# Fitting a minibinder around a proline loop

A proline, followed directly by a second, marks a loop on our target, a bacterial HTH hxlR-type domain-containing protein. Against it we set a helical minibinder of 72 residues. Every structure and every effect on binding here is computed, not measured.

The target: MKQQCFEDICGCTVESCPITYSMKMIGGKWRPIIIMRIAQNINRFGVLHRGIDGISKNMLTRELRDLEKNDIISRKIYAEIPPRVEYSLTKKGKTLVPVFDMLNDWALDYIK

The starting binder: SSKKERVAMRFTKMMEEFLVEEGMSKKGARAYKKRAAKYLEKQSLKEIIRLFRQFLDNNPYDVDEEDEELLQ

Structure prediction before any mutation:
Amino acid sequence: MKQQCFEDICGCTVESCPITYSMKMIGGKWRPIIIMRIAQNINRFGVLHRGIDGISKNMLTRELRDLEKNDIISRKIYAEIPPRVEYSLTKKGKTLVPVFDMLNDWALDYIK
Amino acid sequence: SSKKERVAMRFTKMMEEFLVEEGMSKKGARAYKKRAAKYLEKQSLKEIIRLFRQFLDNNPYDVDEEDEELLQ
Repeated sequence: MKQQCFEDICGCTVESCPITYSMKMIGGKWRPIIIMRIAQNINRFGVLHRGIDGISKNMLTRELRDLEKNDIISRKIYAEIPPRVEYSLTKKGKTLVPVFDMLNDWALDYIK
Repeated sequence: SSKKERVAMRFTKMMEEFLVEEGMSKKGARAYKKRAAKYLEKQSLKEIIRLFRQFLDNNPYDVDEEDEELLQ
């Protein structure tokens, strides 16, 4: 069931605007890139850190922690030697991929 | 104890603590530590150091001064 934002919800508080809620969860400098790299199976801490220019280990740790807290990504631990930790998109996180694709397509017309 | 033994002991201790932190039971983590120690006994010091650095790189660990000396 889809609702038009501006009829009932847009123009209300942050809690009543789905778009404002979405930006709180997935917005910012790092979260979109992290989510999309995990979607592409670039999904271990070291590879993510090396592959995202300019992100610090502390910042990457915080972003991954927040994404996990918000049920956008999950961690899987494999008890091999050494243990291997992989991130993956949750069911909720996977629904964001087409959203970011559309944002990417929109932005391409205006990036200088 | 030999350098190999010291590196392996530090590494297995860190892996055990990591697994407990990630939600493994203490009993399960101790069993893992024992299995990991046996595996590392069969490896060269050079390979143990490589695996240890791989573990640190794939997790948000800071390598302290004592560990830097050990891994030289």

That proline is the target's Pro82. In the starting model, the binder's Phe11, Met15, Phe18, Leu19, Tyr32, Leu51 and Phe55 gather around it and neighbouring Pro83. Each variant edits the best binder so far, the incumbent, and is compared with it.

## 1. Glu22Trp

Glu22Trp, in the binder's first helix, ranks about level with the start, which we keep. Glutamate forms a salt bridge with the target's Arg75 and touches Ile77; tryptophan lies against both. Perhaps the added packing offsets the lost charge pair.

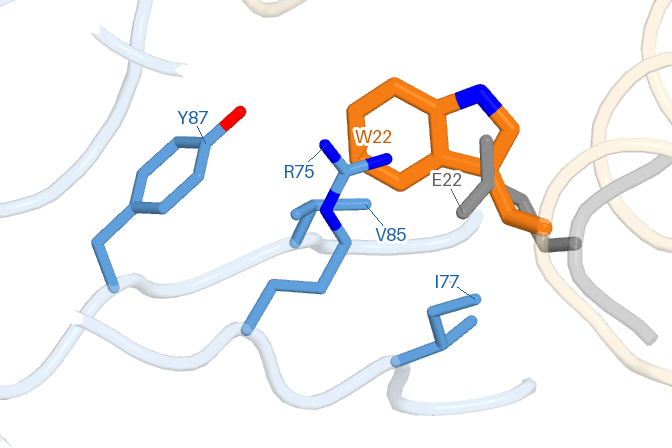
Glu22Trp near Arg75, Ile77, Val85 and Tyr87, with the old side chain gray, the new one orange and target residues blue. Only one of the repeated predictions is pictured each time, with dashes for its possible hydrogen bonds; a bond that most other predictions lack is treated as absent in the text.

## 2. Asn59Gln

Asn59Gln outperforms the start in silico and becomes the incumbent. This loop asparagine only grazes the target's Phe45 and Val85, whereas the glutamine's backbone hydrogen-bonds to target Lys57. Nearby, binder Gln54 reaches target Pro82, and binder Asn58 bonds to the backbone of target Gly46. The benefit may come from the whole segment settling differently.

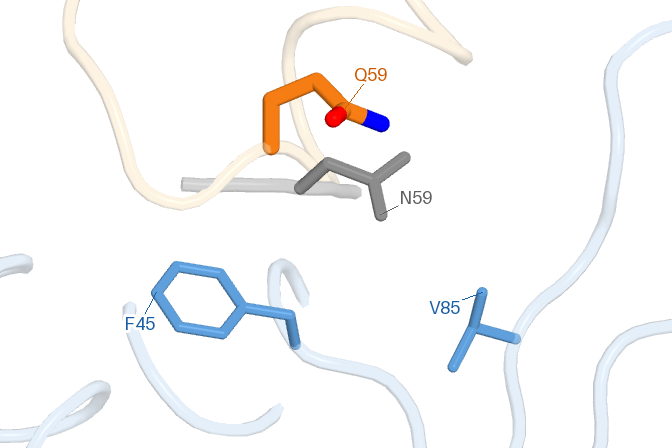
Asn59Gln with the target's Phe45 and Val85.

## 3. Tyr32Glu

Tyr32Glu, in the second helix, is predicted to be harmful, so we drop it. Tyrosine spreads across the target's Ala79, Glu80, Ile81 and Pro83 and hydrogen-bonds to the Glu80 backbone. Glutamate keeps only Ala79, and binder Met15 slips off target Pro82. A charged group is probably a poor replacement for a ring covering this largely nonpolar loop.

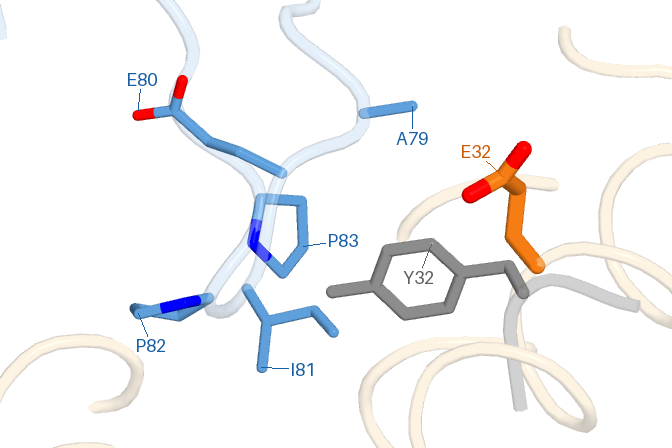
Tyr32Glu beside target residues Ala79 through Pro83.

## 4. Met15Phe

Met15Phe, in the first helix, also ranks lower and is discarded. Both side chains touch the target's prolines, but now binder Phe11 loses Pro82, and binder Tyr61 loses a backbone hydrogen bond to target Lys57. The rigid ring may crowd its neighbours.

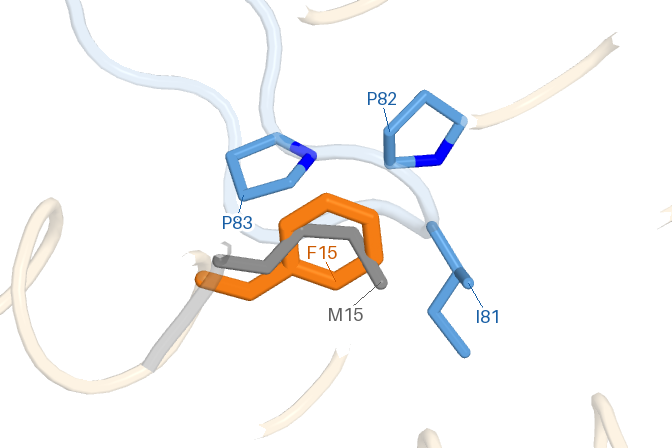
Met15Phe with the target's Ile81, Pro82 and Pro83.

## 5. Phe55Leu

Phe55Leu, in the third helix, underperforms in silico, and phenylalanine stays. Leucine still reaches both target prolines, but the following segment rearranges. Binder residues 57 and 58 find new contacts, while Gln59 and Tyr61 both release target Lys57. The aromatic ring may suit proline better and help position this stretch.

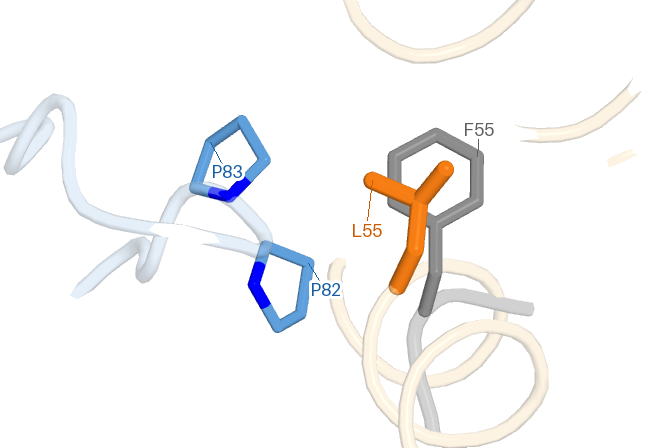
Phe55Leu with the target's Pro82 and Pro83.

## 6. Glu22Arg

Glu22Arg ranks worse than the incumbent and is set aside. Arginine rests against the target's Arg75 and Ile77, but the salt bridge gives way to two positive charges side by side. Repulsion is the likely cost.

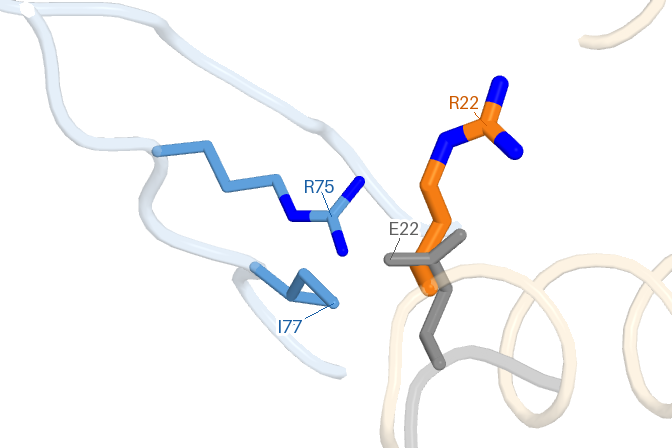
Glu22Arg near the target's Arg75 and Ile77.

## 7. Leu51Val

Leu51Val is predicted to be harmless, though no improvement, so leucine remains. This third-helix position touches target Pro82 either way, although binder Gln54 loses its contact there. A smaller hydrophobe appears sufficient.

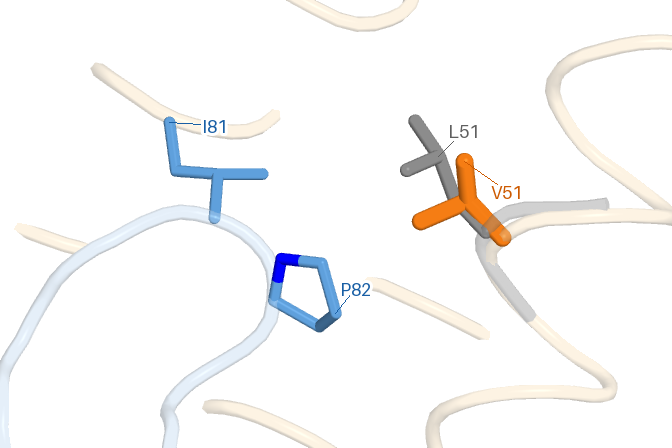
Leu51Val with the target's Ile81 and Pro82.

## 8. Glu22Met

Glu22Met ranks higher, giving us a new incumbent. Methionine gives up the salt bridge, lies along the target's Arg75, Ile77 and Val85, and hydrogen-bonds to Arg75 through its backbone. Binder Glu21 also pairs with target Arg65. The variant gains despite losses elsewhere, including the bonds from binder Asp57 to target Arg50 and binder Gln59 to target Lys57. A flexible, uncharged chain plausibly fits these strands better than tryptophan, for which no Val85 contact appears.

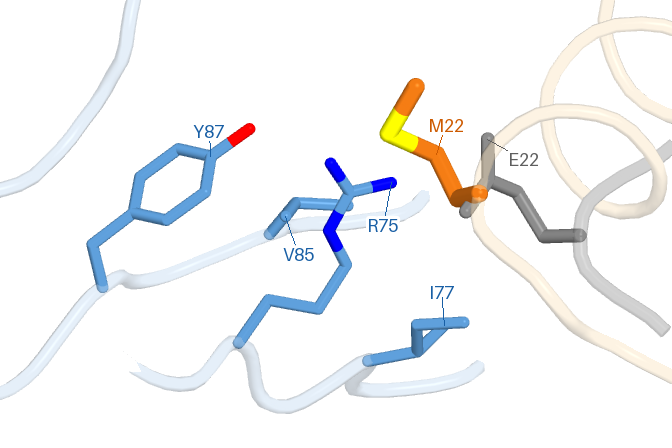
Glu22Met among the target's Arg75, Ile77, Val85 and Tyr87.

## 9. Met15Gln

Met15Gln leaves the ranking essentially unchanged and is not adopted. In this model methionine touches the target's Ile81, Pro82 and Pro83, while glutamine meets only Pro83. Some of methionine's packing therefore seems dispensable.

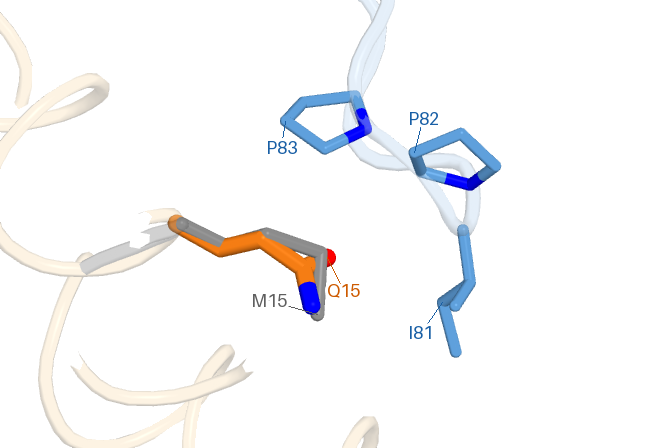
Met15Gln beside the target's Ile81, Pro82 and Pro83.

## 10. Asn58Asp

Asn58Asp is predicted to be helpful, and we carry it forward. At the end of the third helix, asparagine hydrogen-bonds to the backbone of target Gly46. Aspartate holds Gly46 backbone to backbone, and also leans against target Arg44 in a salt bridge. The side chains are nearly the same shape, so the new charge pair is the likeliest explanation.

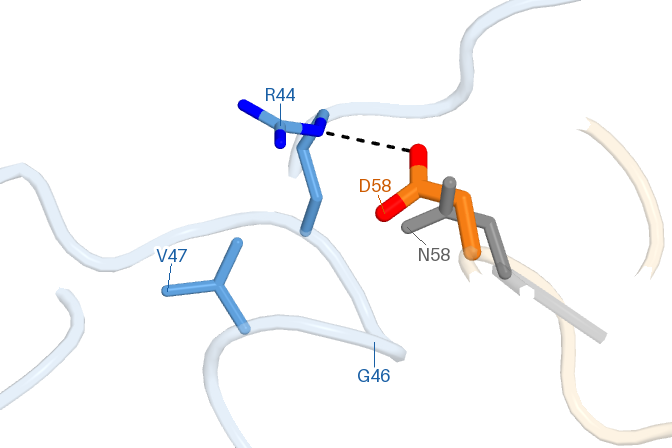
Asn58Asp with the target's Arg44, Gly46 and Val47.

## 11. Glu21Asp

With Glu21Asp, in the first helix, the ranking holds steady and the incumbent stands. Glutamate now only brushes the target's Arg65 and Arg75; aspartate makes a salt bridge and a backbone hydrogen bond to Arg65. The contacts look better, so they don't explain the tie.

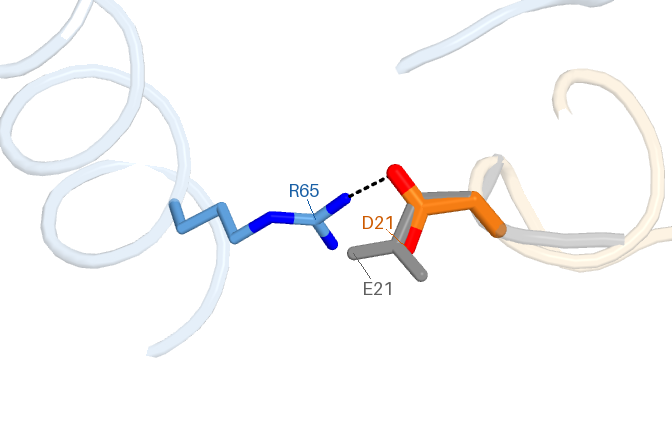
Glu21Asp with the target's Arg65.

## 12. Glu69Lys

Glu69Lys is neutral in silico and is left behind. Neither side chain at this fourth-helix position makes lasting contact with the target, which probably explains why reversing the charge matters so little.

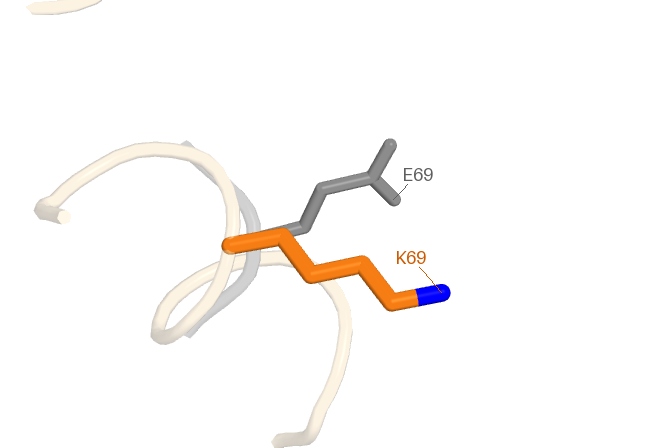
Glu69Lys, with no target residue close enough to draw.

## 13. Met22Glu

Met22Glu ranks lower, so methionine stays. Restoring glutamate recovers the salt bridge with target Arg75 but sacrifices the Val85 contact and the backbone bond to Arg75. In the binder's third helix, Gln54, Asp57 and Asp58 also lose contacts. Even with Asp58 present, the predictions prefer methionine's packing to the charge pair.

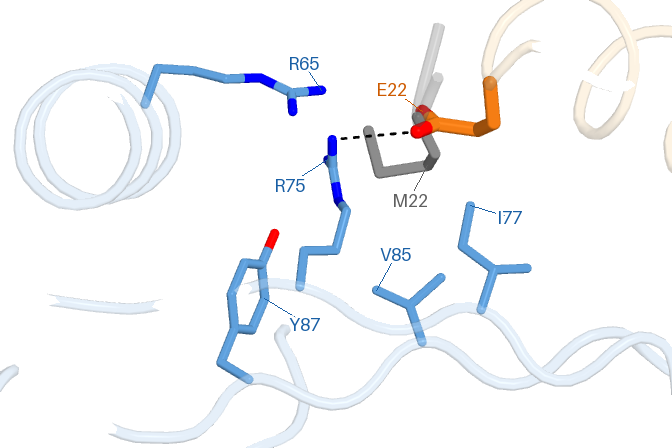
Met22Glu near the target's Arg65, Arg75, Ile77, Val85 and Tyr87.

## 14. Met15Ser

Met15Ser ranks on a par with the incumbent, which we retain. Serine keeps target Pro83 but loses Pro82, while binder Phe11 picks up target Ile81. As with glutamine, a neutral polar side chain appears to be tolerated.

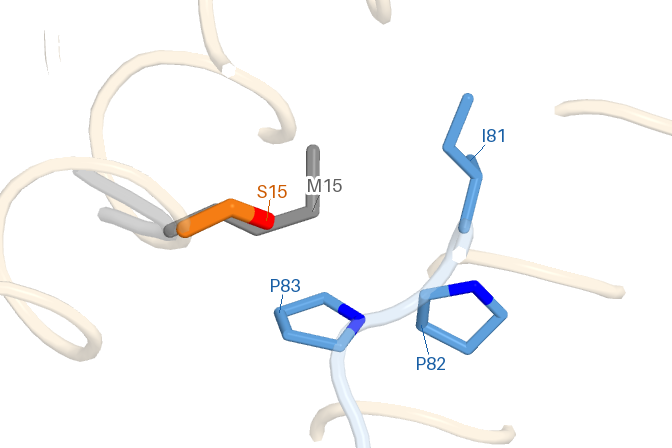
Met15Ser with the target's Ile81, Pro82 and Pro83.

## 15. Met15Asp

Met15Asp underperforms in silico and is rejected. Like serine, aspartate touches only target Pro83. But binder Phe18 also comes off Pro83, and binder Asp58 loses its backbone bond to target Gly46. Since serine is tolerated, the likely problem is charge in nonpolar surroundings rather than small size.

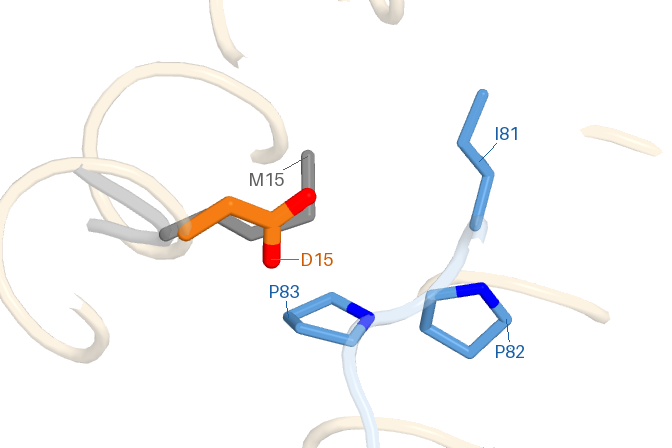
Met15Asp beside the target's Ile81, Pro82 and Pro83.

## 16. Met15Arg

Met15Arg ranks worse, and methionine is kept. Arginine, too, retains target Pro83 and loses Pro82, a pattern that costs serine and glutamine no rank. We can infer that a charge of either sign is unwelcome against the prolines.

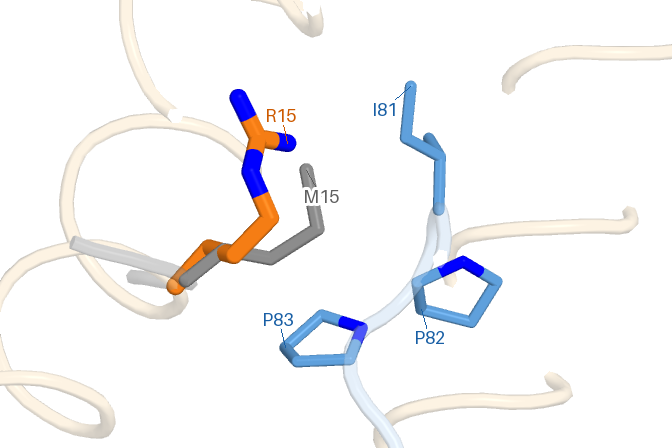
Met15Arg with the target's Ile81, Pro82 and Pro83.

## What this target wants

The best design combines Glu22Met, Asn58Asp and Asn59Gln. It ranks far above the start, with a confidently predicted interface.

Its sequence: SSKKERVAMRFTKMMEEFLVEMGMSKKGARAYKKRAAKYLEKQSLKEIIRLFRQFLDDQPYDVDEEDEELLQ

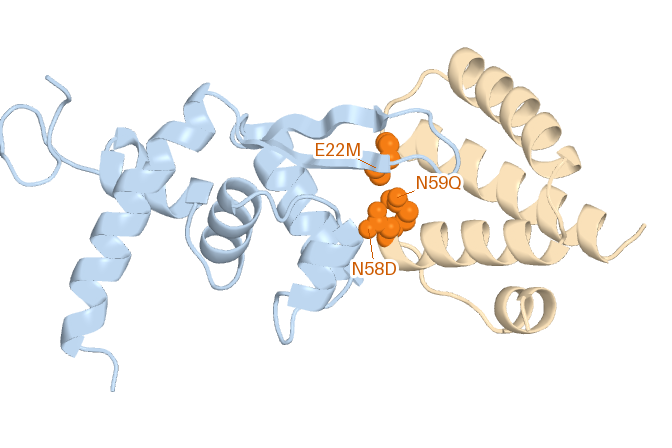
The final complex, target pale blue and binder pale orange, with side chains that differ from the start as orange spheres.

The predictions favor a nonpolar cradle around the target's Ile81, Pro82 and Pro83. In the binder, they favor the aromatic rings of Tyr32 and Phe55 over the replacements tried. Phe11, Phe18, Leu19, Ala36 and Tyr39 also line this cradle, though none is tested. Position 51 accepts leucine or valine, and position 15 accepts methionine, glutamine or serine.

Across the target's Arg75, Ile77 and Val85, the models prefer a flexible hydrophobe, methionine, at binder position 22. Opposite target Arg44, they prefer an acid at position 58. Glutamine is favored at binder position 59, perhaps indirectly: in the final model it is the binder's Tyr61 and Asp62 that hold target Lys57.

The predictions argue against a charge or a bulky ring at binder position 15, glutamate at 32, leucine at 55, and a positive charge facing target Arg75. They also suggest judging each salt bridge in context: adding one can help, change nothing, or cost more in packing than it returns.